Researcher: The target is a molybdopterin synthase sulfur carrier subunit from an unclassified Phylenobacterium: MTTTACAPPRPAGLPSAALHVLFFGKVADQFGRSLHLVIPPQGCPLSAVKSALADLVDGGAQALSASGVRAAVAQELVLDDTAWVRPGQEVAFFSAFSGG

The starting nanobody, numbered sequentially rather than by an antibody scheme, is: QVQLVESGGGLVQAGGSLRLSCAASGRTISGYLMGWFRQAPGKEREIVGAITPDGDFMYYADSVRGRVTISRDYAQNTVYLQMNSLKPEDTAVYYCAAADSSREYRGLRPSGYDYWGQGTQVTVSS

In silico complex, binder last:
Amino acid sequence: MTTTACAPPRPAGLPSAALHVLFFGKVADQFGRSLHLVIPPQGCPLSAVKSALADLVDGGAQALSASGVRAAVAQELVLDDTAWVRPGQEVAFFSAFSGG
Amino acid sequence: QVQLVESGGGLVQAGGSLRLSCAASGRTISGYLMGWFRQAPGKEREIVGAITPDGDFMYYADSVRGRVTISRDYAQNTVYLQMNSLKPEDTAVYYCAAADSSREYRGLRPSGYDYWGQGTQVTVSS
């Protein structure tokens, strides 16, 4: 079965295509519990999300580089920053332990 | 050392669209986090949205998300704010701001930005 690809690709920066990012702990004190981040329409690696957050979120670079900080993409804990994320998904950053 | 000049403000009816421009001079903005802010009478200056130095990532405040788009034109050293479906509550002075990428901390709050334009008035009538 051959699929006909007649639909034009629409590289839209439309808001519904944003990544929903949740913050727990100290970063949340600066920006609240969440934000929406528009990312490339094809998705990107988690490392690119972390780099963008370091530009945007006060204390983001420090929080994201802290030992024991973990991430979940679409409610699944990820092993490393190569995990692919797509517009419309949820990404959470949190510490796996208290203290620092 | 970076001068920012906003333009494109004016009077527009509710439901309308407006594009604001922020022309930068003195230095290229390619290494800067660029933000748009607004201040309504009697309110604090608040973020509208921001675009990363590489232009690949954007943030929009919830109050405008879905109705605005930030873009950059590196050749003209300009940042734009396209606003659609405008509402009377969008009435404010709109400011362009730049945060030097060499700073340790940047943010979505006004204190995170080094350079500011003079502002351009947007008035949305019903």
């Amino acid at each position: 079965m051959t699929t006909t690809a007649c639909a034009p690709p629409r590289p839209a920066g439309l808001p519904s295509a944003a990544l929903h990012v949740l913050f727990f702990g100290k970063v949340a004190d600066q920006f609240g519990r969440s934000l929406h981040l528009v990312i490339p329409p094809q998705g990107c690696p988690l490392s690119a999300v972390k780099s963008a957050l370091a530009d945007l979120v006060d204390g983001g670079a420090q929080a994201l580089s802290a030992s024991g900080v973990r991430a979940a993409v679409a409610q699944e804990l990820v092993l490393d920053d190569t995990a692919w994320v797509r517009p419309g998904q949820e990404v959470a950053f949190f510490s796996a332990f208290s203290g620092g | 050392q970076v001068q920012l000049v906003e333009s494109g403000g004016g009077l527009v009816q509710a439901g309308g669209s407006l594009r604001l421009s922020c022309a930068a001079s003195g230095r290229t903005i390619s290494g800067y986090l660029m933000g748009w802010f607004r201040q309504a009478p009697g309110k604090e200056r608040e973020i509208v949205g921001a675009i990363t130095p590489d232009g690949d990532f954007m943030y929009y405040a919830d109050s405008v998300r879905g109705r605005v788009t930030i873009s950059r034109d590196y050749a003209q050293n300009t940042v734009y704010l396209q606003m659609n479906s405008l509402k009377p509550e969008d009435t404010a002075v709109y400011y362009c701001a730049a945060a030097d990428s060499s700073r340790e901390y940047r943010g979505l709050r006004p204190s995170g930005y080094d350079y500011w334009g003079q502002g351009t008035q947007v008035t949305v009538s019903s």

Where do they meet?

Modeller: CDR2 lies along the target's strand around V38, with binder F57 among target L37, I39, P40, C44, A48 and A52. CDR3 meets target D55, L56 and D58, at the end of a helix. All structures and mutation effects here are inferred from computation, not measured.

Researcher: What do L33W and T52V do to the binder?

Modeller: They are predicted to impair binding severely, leaving no reliable pose. L33 in CDR1 originally grazes target D55 and L56, while T52 in CDR2 rests on target A52. Tryptophan's bulk or the lost hydroxyl could be responsible.

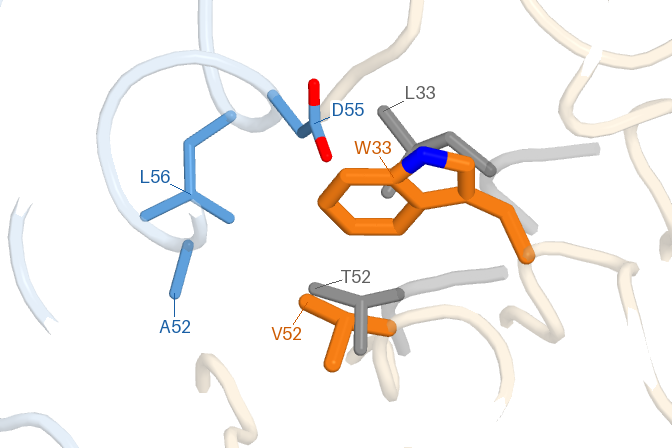
T52V and L33W near target A52, D55 and L56, with old side chains gray, new ones orange and target residues blue. Only one of the repeated predictions is pictured each time, with dashes for its possible hydrogen bonds; the text counts only contacts that most of the models share.

Researcher: And T52I with G107S?

Modeller: Predicted affinity falls sharply, and the placement becomes uncertain. Isoleucine enlarges position 52 and removes its hydroxyl; serine adds a side chain where CDR3 skims target D55, L56 and D58. Either may fit poorly.

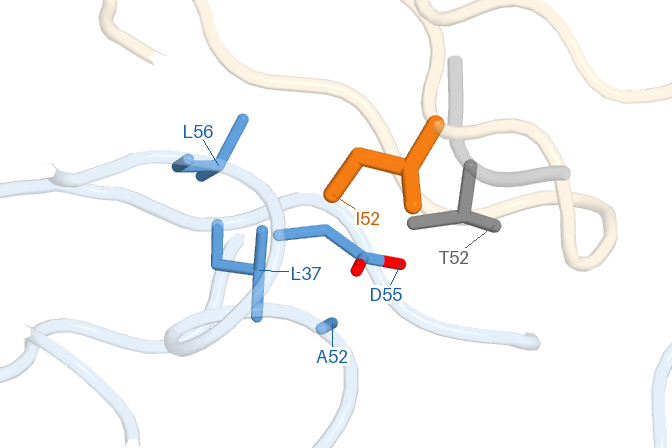
T52I beside target L37, A52, D55 and L56.

Researcher: F57P with R109Q?

Modeller: This candidate is predicted to diminish binding greatly and has no dependable pose. Proline removes the aromatic ring from its hydrophobic pocket, and glutamine cannot keep CDR3's salt bridge to target D58.

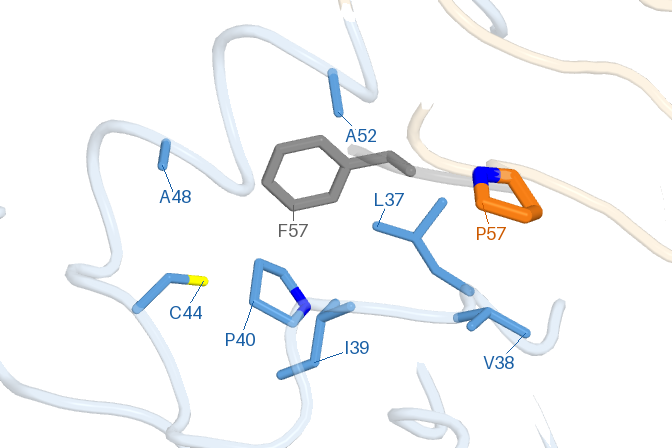
F57P, overlaid on the earlier pose, among target L37, I39, P40, C44, A48 and A52.

Researcher: M58V and Y105A?

Modeller: Predicted affinity is essentially unchanged, so the starting design stays. Valine loses methionine's packing on target V38 but keeps the backbone hydrogen bond, which may matter more. Position 105 in CDR3 hardly reaches the target either way.

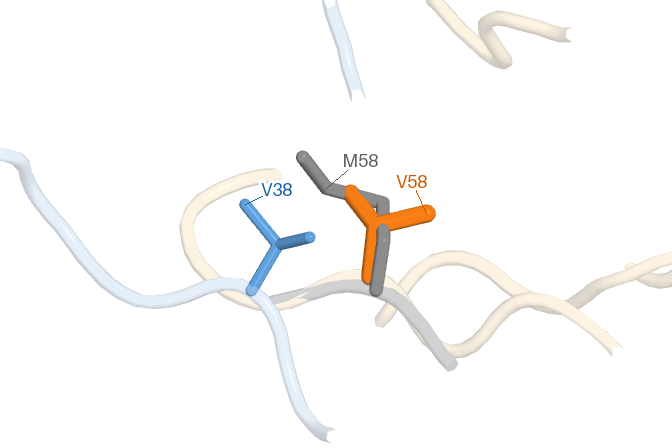
M58V beside target V38.

Researcher: L33F and D56N?

Modeller: They are predicted to improve binding, making this the current lead. Phenylalanine presses against target D55 and L56, which leucine only brushed, although binder T52 loses its packing. N56 in CDR2 still rests on target P40. Fuller contact or one less negative charge near an acidic site could help.

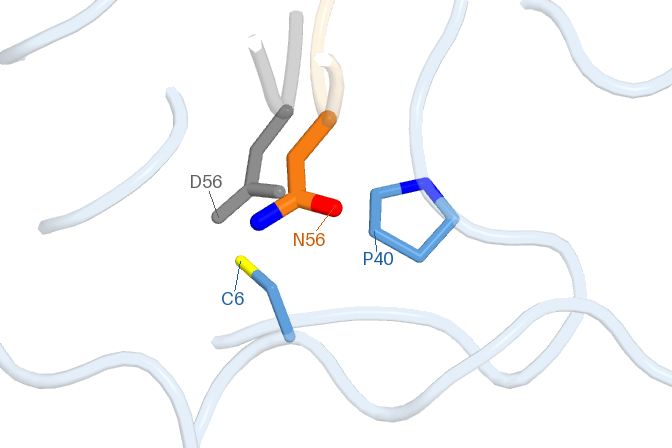
D56N near target C6 and P40.

Researcher: R103V and G107L?

Modeller: Predicted affinity drops steeply, with no credible pose. R103 in CDR3 has no stable contact to lose, whereas G107 now hydrogen-bonds to the backbone of target D55. Leucine may disturb that close approach, but its effect isn't isolated.

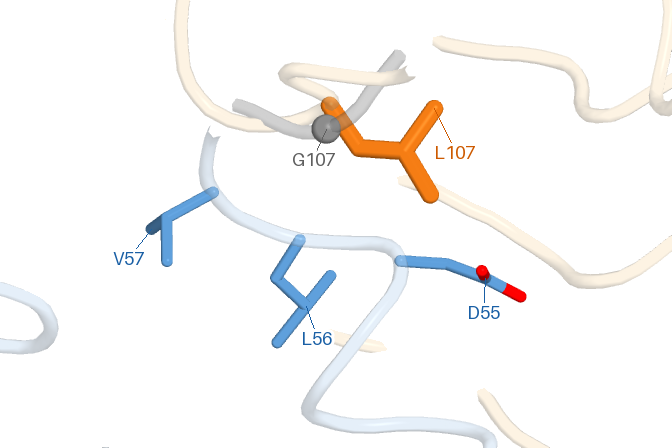
G107L near target D55, L56 and V57.

Researcher: Y105K with R109E?

Modeller: Predicted affinity rises, and both mutations join the current lead. Lysine packs on acidic target D55, where tyrosine had no lasting contact. Binder G107 gains a backbone bond to target L56, while R106 trades its D55 salt bridge for packing on target D58. Position 109 makes no consistent contact immediately before or after, so its role is unclear.

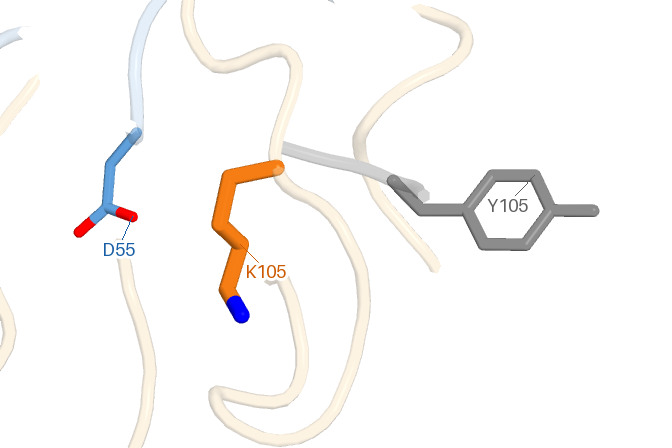
Y105K beside target D55, with the old binder overlaid on the new pose.

Researcher: Y59R and G107Y?

Modeller: The pair is predicted to impair binding badly, and no pose is convincing. Arginine puts a charge where the CDR2 tyrosine covers hydrophobic target L56. Position 107 also loses glycine's flexibility where it bonds to the target backbone.

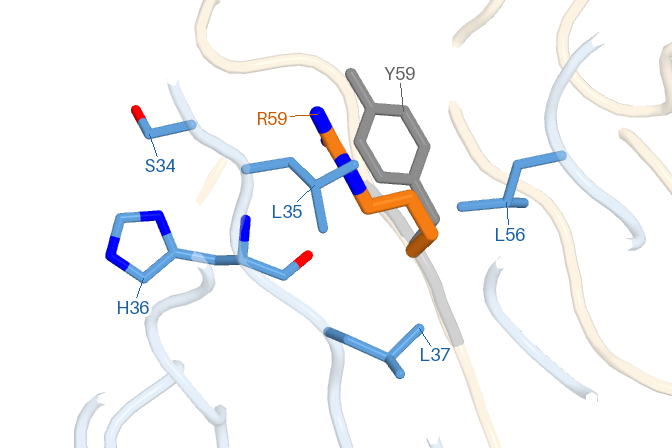
Y59R, overlaid on the earlier pose, near target L35, H36, L37 and L56.

Researcher: What about G107Y with F57L?

Modeller: Predicted affinity falls a long way. Y107 keeps both backbone bonds and adds packing, but the smaller leucine loses target P40, C44 and A48. An underfilled pocket is a plausible cause, though tyrosine may contribute.

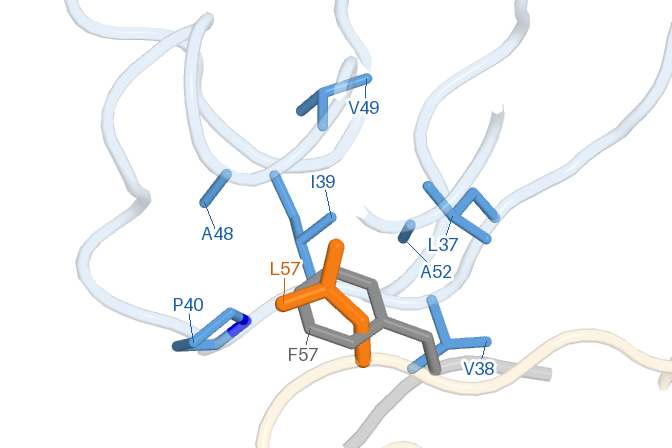
F57L among target L37, I39, P40, A48 and A52.

Researcher: T52A and Y59F?

Modeller: They are predicted to diminish binding substantially. Alanine gives up only a faint contact with target A52, and phenylalanine still covers target L56. Each mutation removes a hydroxyl, but the contacts don't explain so large a loss.

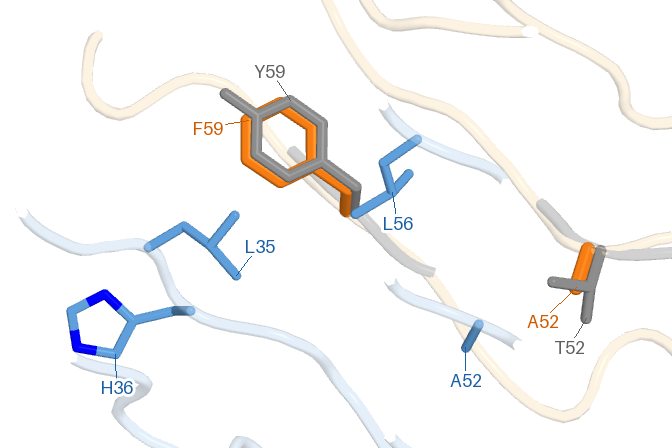
Y59F and T52A near target L35, H36, A52 and L56.

Researcher: M58L and L108F?

Modeller: Predicted affinity plunges, without a trustworthy pose. In the current lead, M58 and CDR3's L108 combine packing with backbone bonds, to target V38 and L56 respectively. Different side-chain shapes may disrupt those pairings.

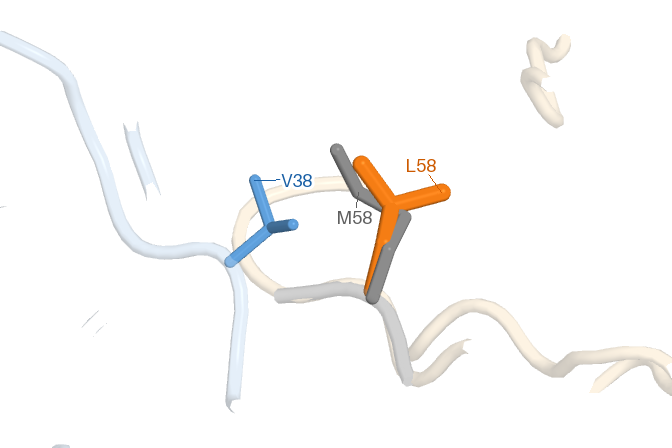
M58L, overlaid on the earlier pose, beside target V38.

Researcher: F33K and L108G?

Modeller: These are predicted to boost binding, and the candidate becomes the current lead. Where phenylalanine only packed on target D55, lysine adds a salt bridge and a hydrogen bond to its backbone. Glycine gives up leucine's packing but bonds to the backbones of both target L56 and V57. The pose shifts, bringing binder A50 and T52 onto L56 and Y59 onto V57, while G107 loses its L56 bond. Charge pairing and a closer fit may both contribute.

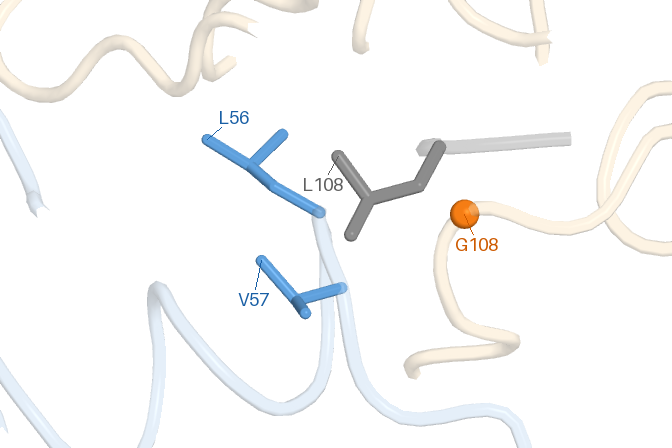
L108G beside target L56 and V57.

Researcher: Y59F with G108R?

Modeller: Predicted affinity holds about level, so neither is kept. Arginine preserves both backbone bonds and adds packing and a hydrogen bond at target V57. That may offset phenylalanine losing target L35, and binder K33 and S101 losing their salt bridge and hydrogen bond to D55.

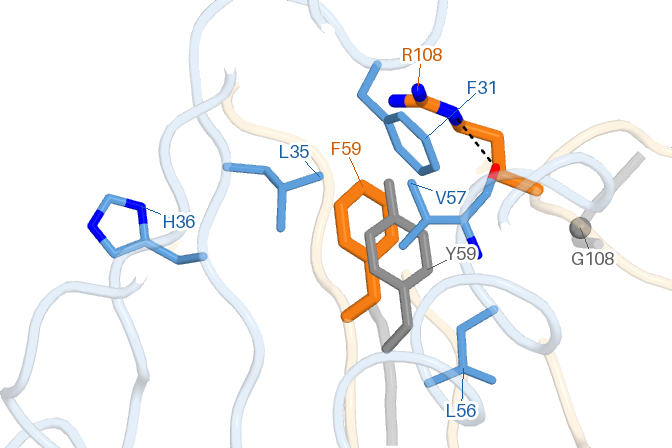
Y59F and G108R near target F31, L35, H36, L56 and V57.

Researcher: Y59M and R106S?

Modeller: They are predicted to impair binding. Methionine keeps tyrosine's contacts and adds target L37, and position 106 is marginal either way. However, K33's salt bridge and S101's hydrogen bond to target D55 disappear, this time perhaps with too little compensation.

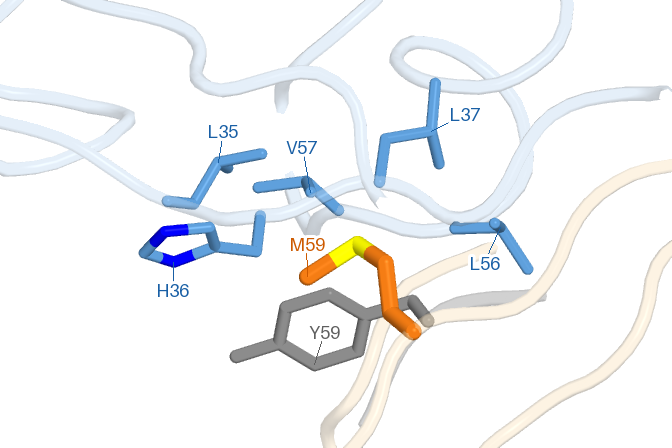
Y59M among target L35, H36, L37, L56 and V57.

Researcher: M58E and S101Y?

Modeller: Little changes in predicted affinity, and the current lead stands. Glutamate keeps methionine's contacts with target V38 and adds a salt bridge to target R10. Tyrosine forfeits serine's hydrogen bond from CDR3 to target D55, so the effects may cancel.

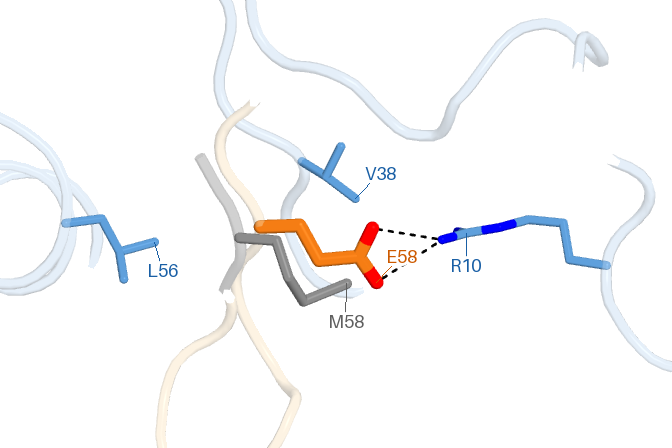
M58E near target R10, V38 and L56.

Researcher: S101K and G108E?

Modeller: Predicted affinity falls. Lysine only grazes target D55, losing serine's hydrogen bond. Glutamate packs on target V57 but loses both backbone bonds, and the pose moves, breaking K33's salt bridge. An acid may sit poorly near the target's aspartates.

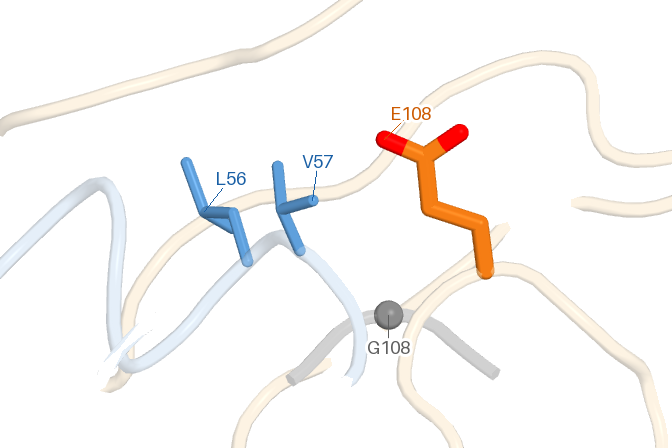
G108E beside target L56 and V57.

Researcher: F57L together with Y59M?

Modeller: This is predicted to diminish binding drastically, leaving the pose unresolved. CDR2 loses the ring in the pocket and the ring over target L35, L56 and V57. Both candidates carrying F57L fare very poorly, suggesting the pocket needs phenylalanine's size.

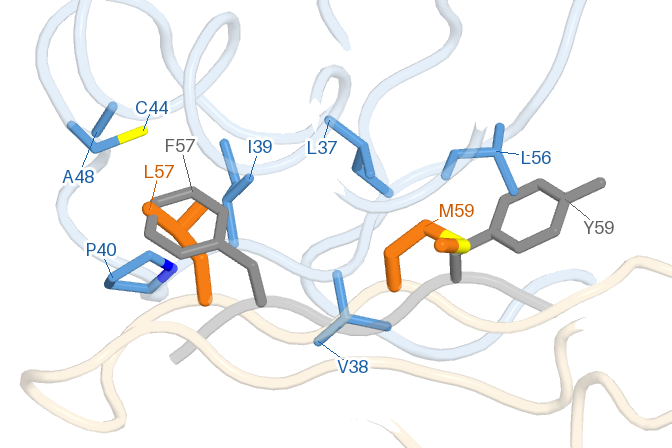
F57L and Y59M near target L37, I39, P40, C44, A48 and L56.

Researcher: M58Q and G108L?

Modeller: Predicted affinity declines. Glutamine retains methionine's contacts with target V38, but restoring leucine costs the backbone bond to target V57. The pose shifts and K33 loses its hold on target D55, which binder R106 now touches. Leucine's bulk may obstruct the closer arrangement.

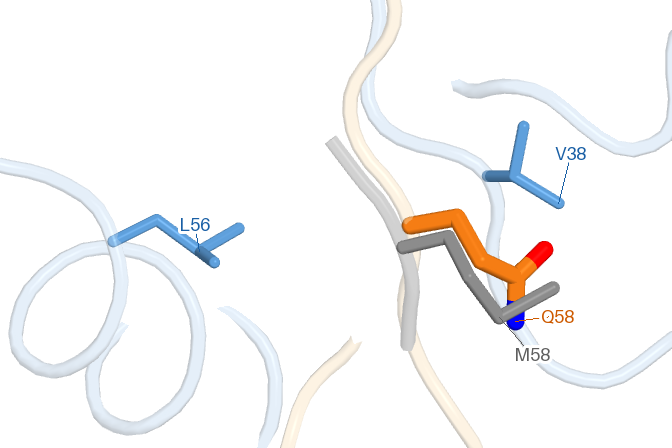
M58Q near target V38 and L56.

Researcher: Which design comes out best overall?

Modeller: The one carrying L33K, D56N, Y105K, L108G and R109E. It is predicted to bind far better than the start, with a confidently modelled interface: QVQLVESGGGLVQAGGSLRLSCAASGRTISGYKMGWFRQAPGKEREIVGAITPDGNFMYYADSVRGRVTISRDYAQNTVYLQMNSLKPEDTAVYYCAAADSSREKRGGEPSGYDYWGQGTQVTVSS

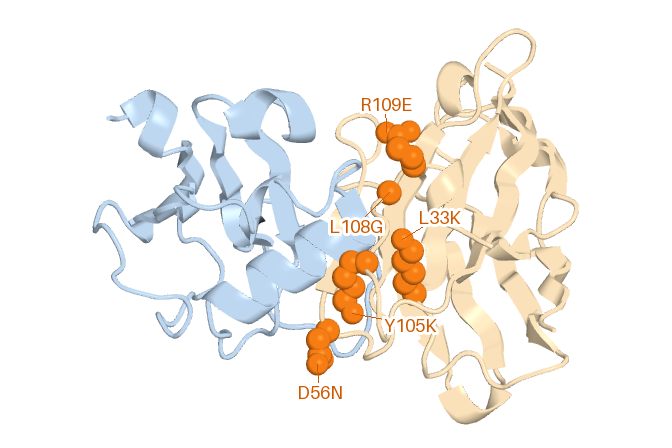
The final complex, with the target pale blue, the binder pale orange and side chains differing from the start as orange spheres.

Researcher: What does this target want from a binder?

Modeller: The predictions favor an aromatic anchor at binder position 57, filling the pocket between the target's strand and helix, with Y59 covering target L35, L56 and V57. Position 58 pairs its backbone with target V38 and accepts several side chains. Around target D55, they favor lysines at 33 and 105 and a small hydrogen-bonding residue at 101. Glycines at 107 and 108 suit backbone bonding to the end of the helix, although arginine is tolerated at 108 alongside Y59F.

They argue against shrinking F57, replacing T52 or G107, putting glutamate or leucine at 108, and giving up the contacts with target D55 without compensation. Because every candidate pairs two mutations, these single-position preferences remain inferences.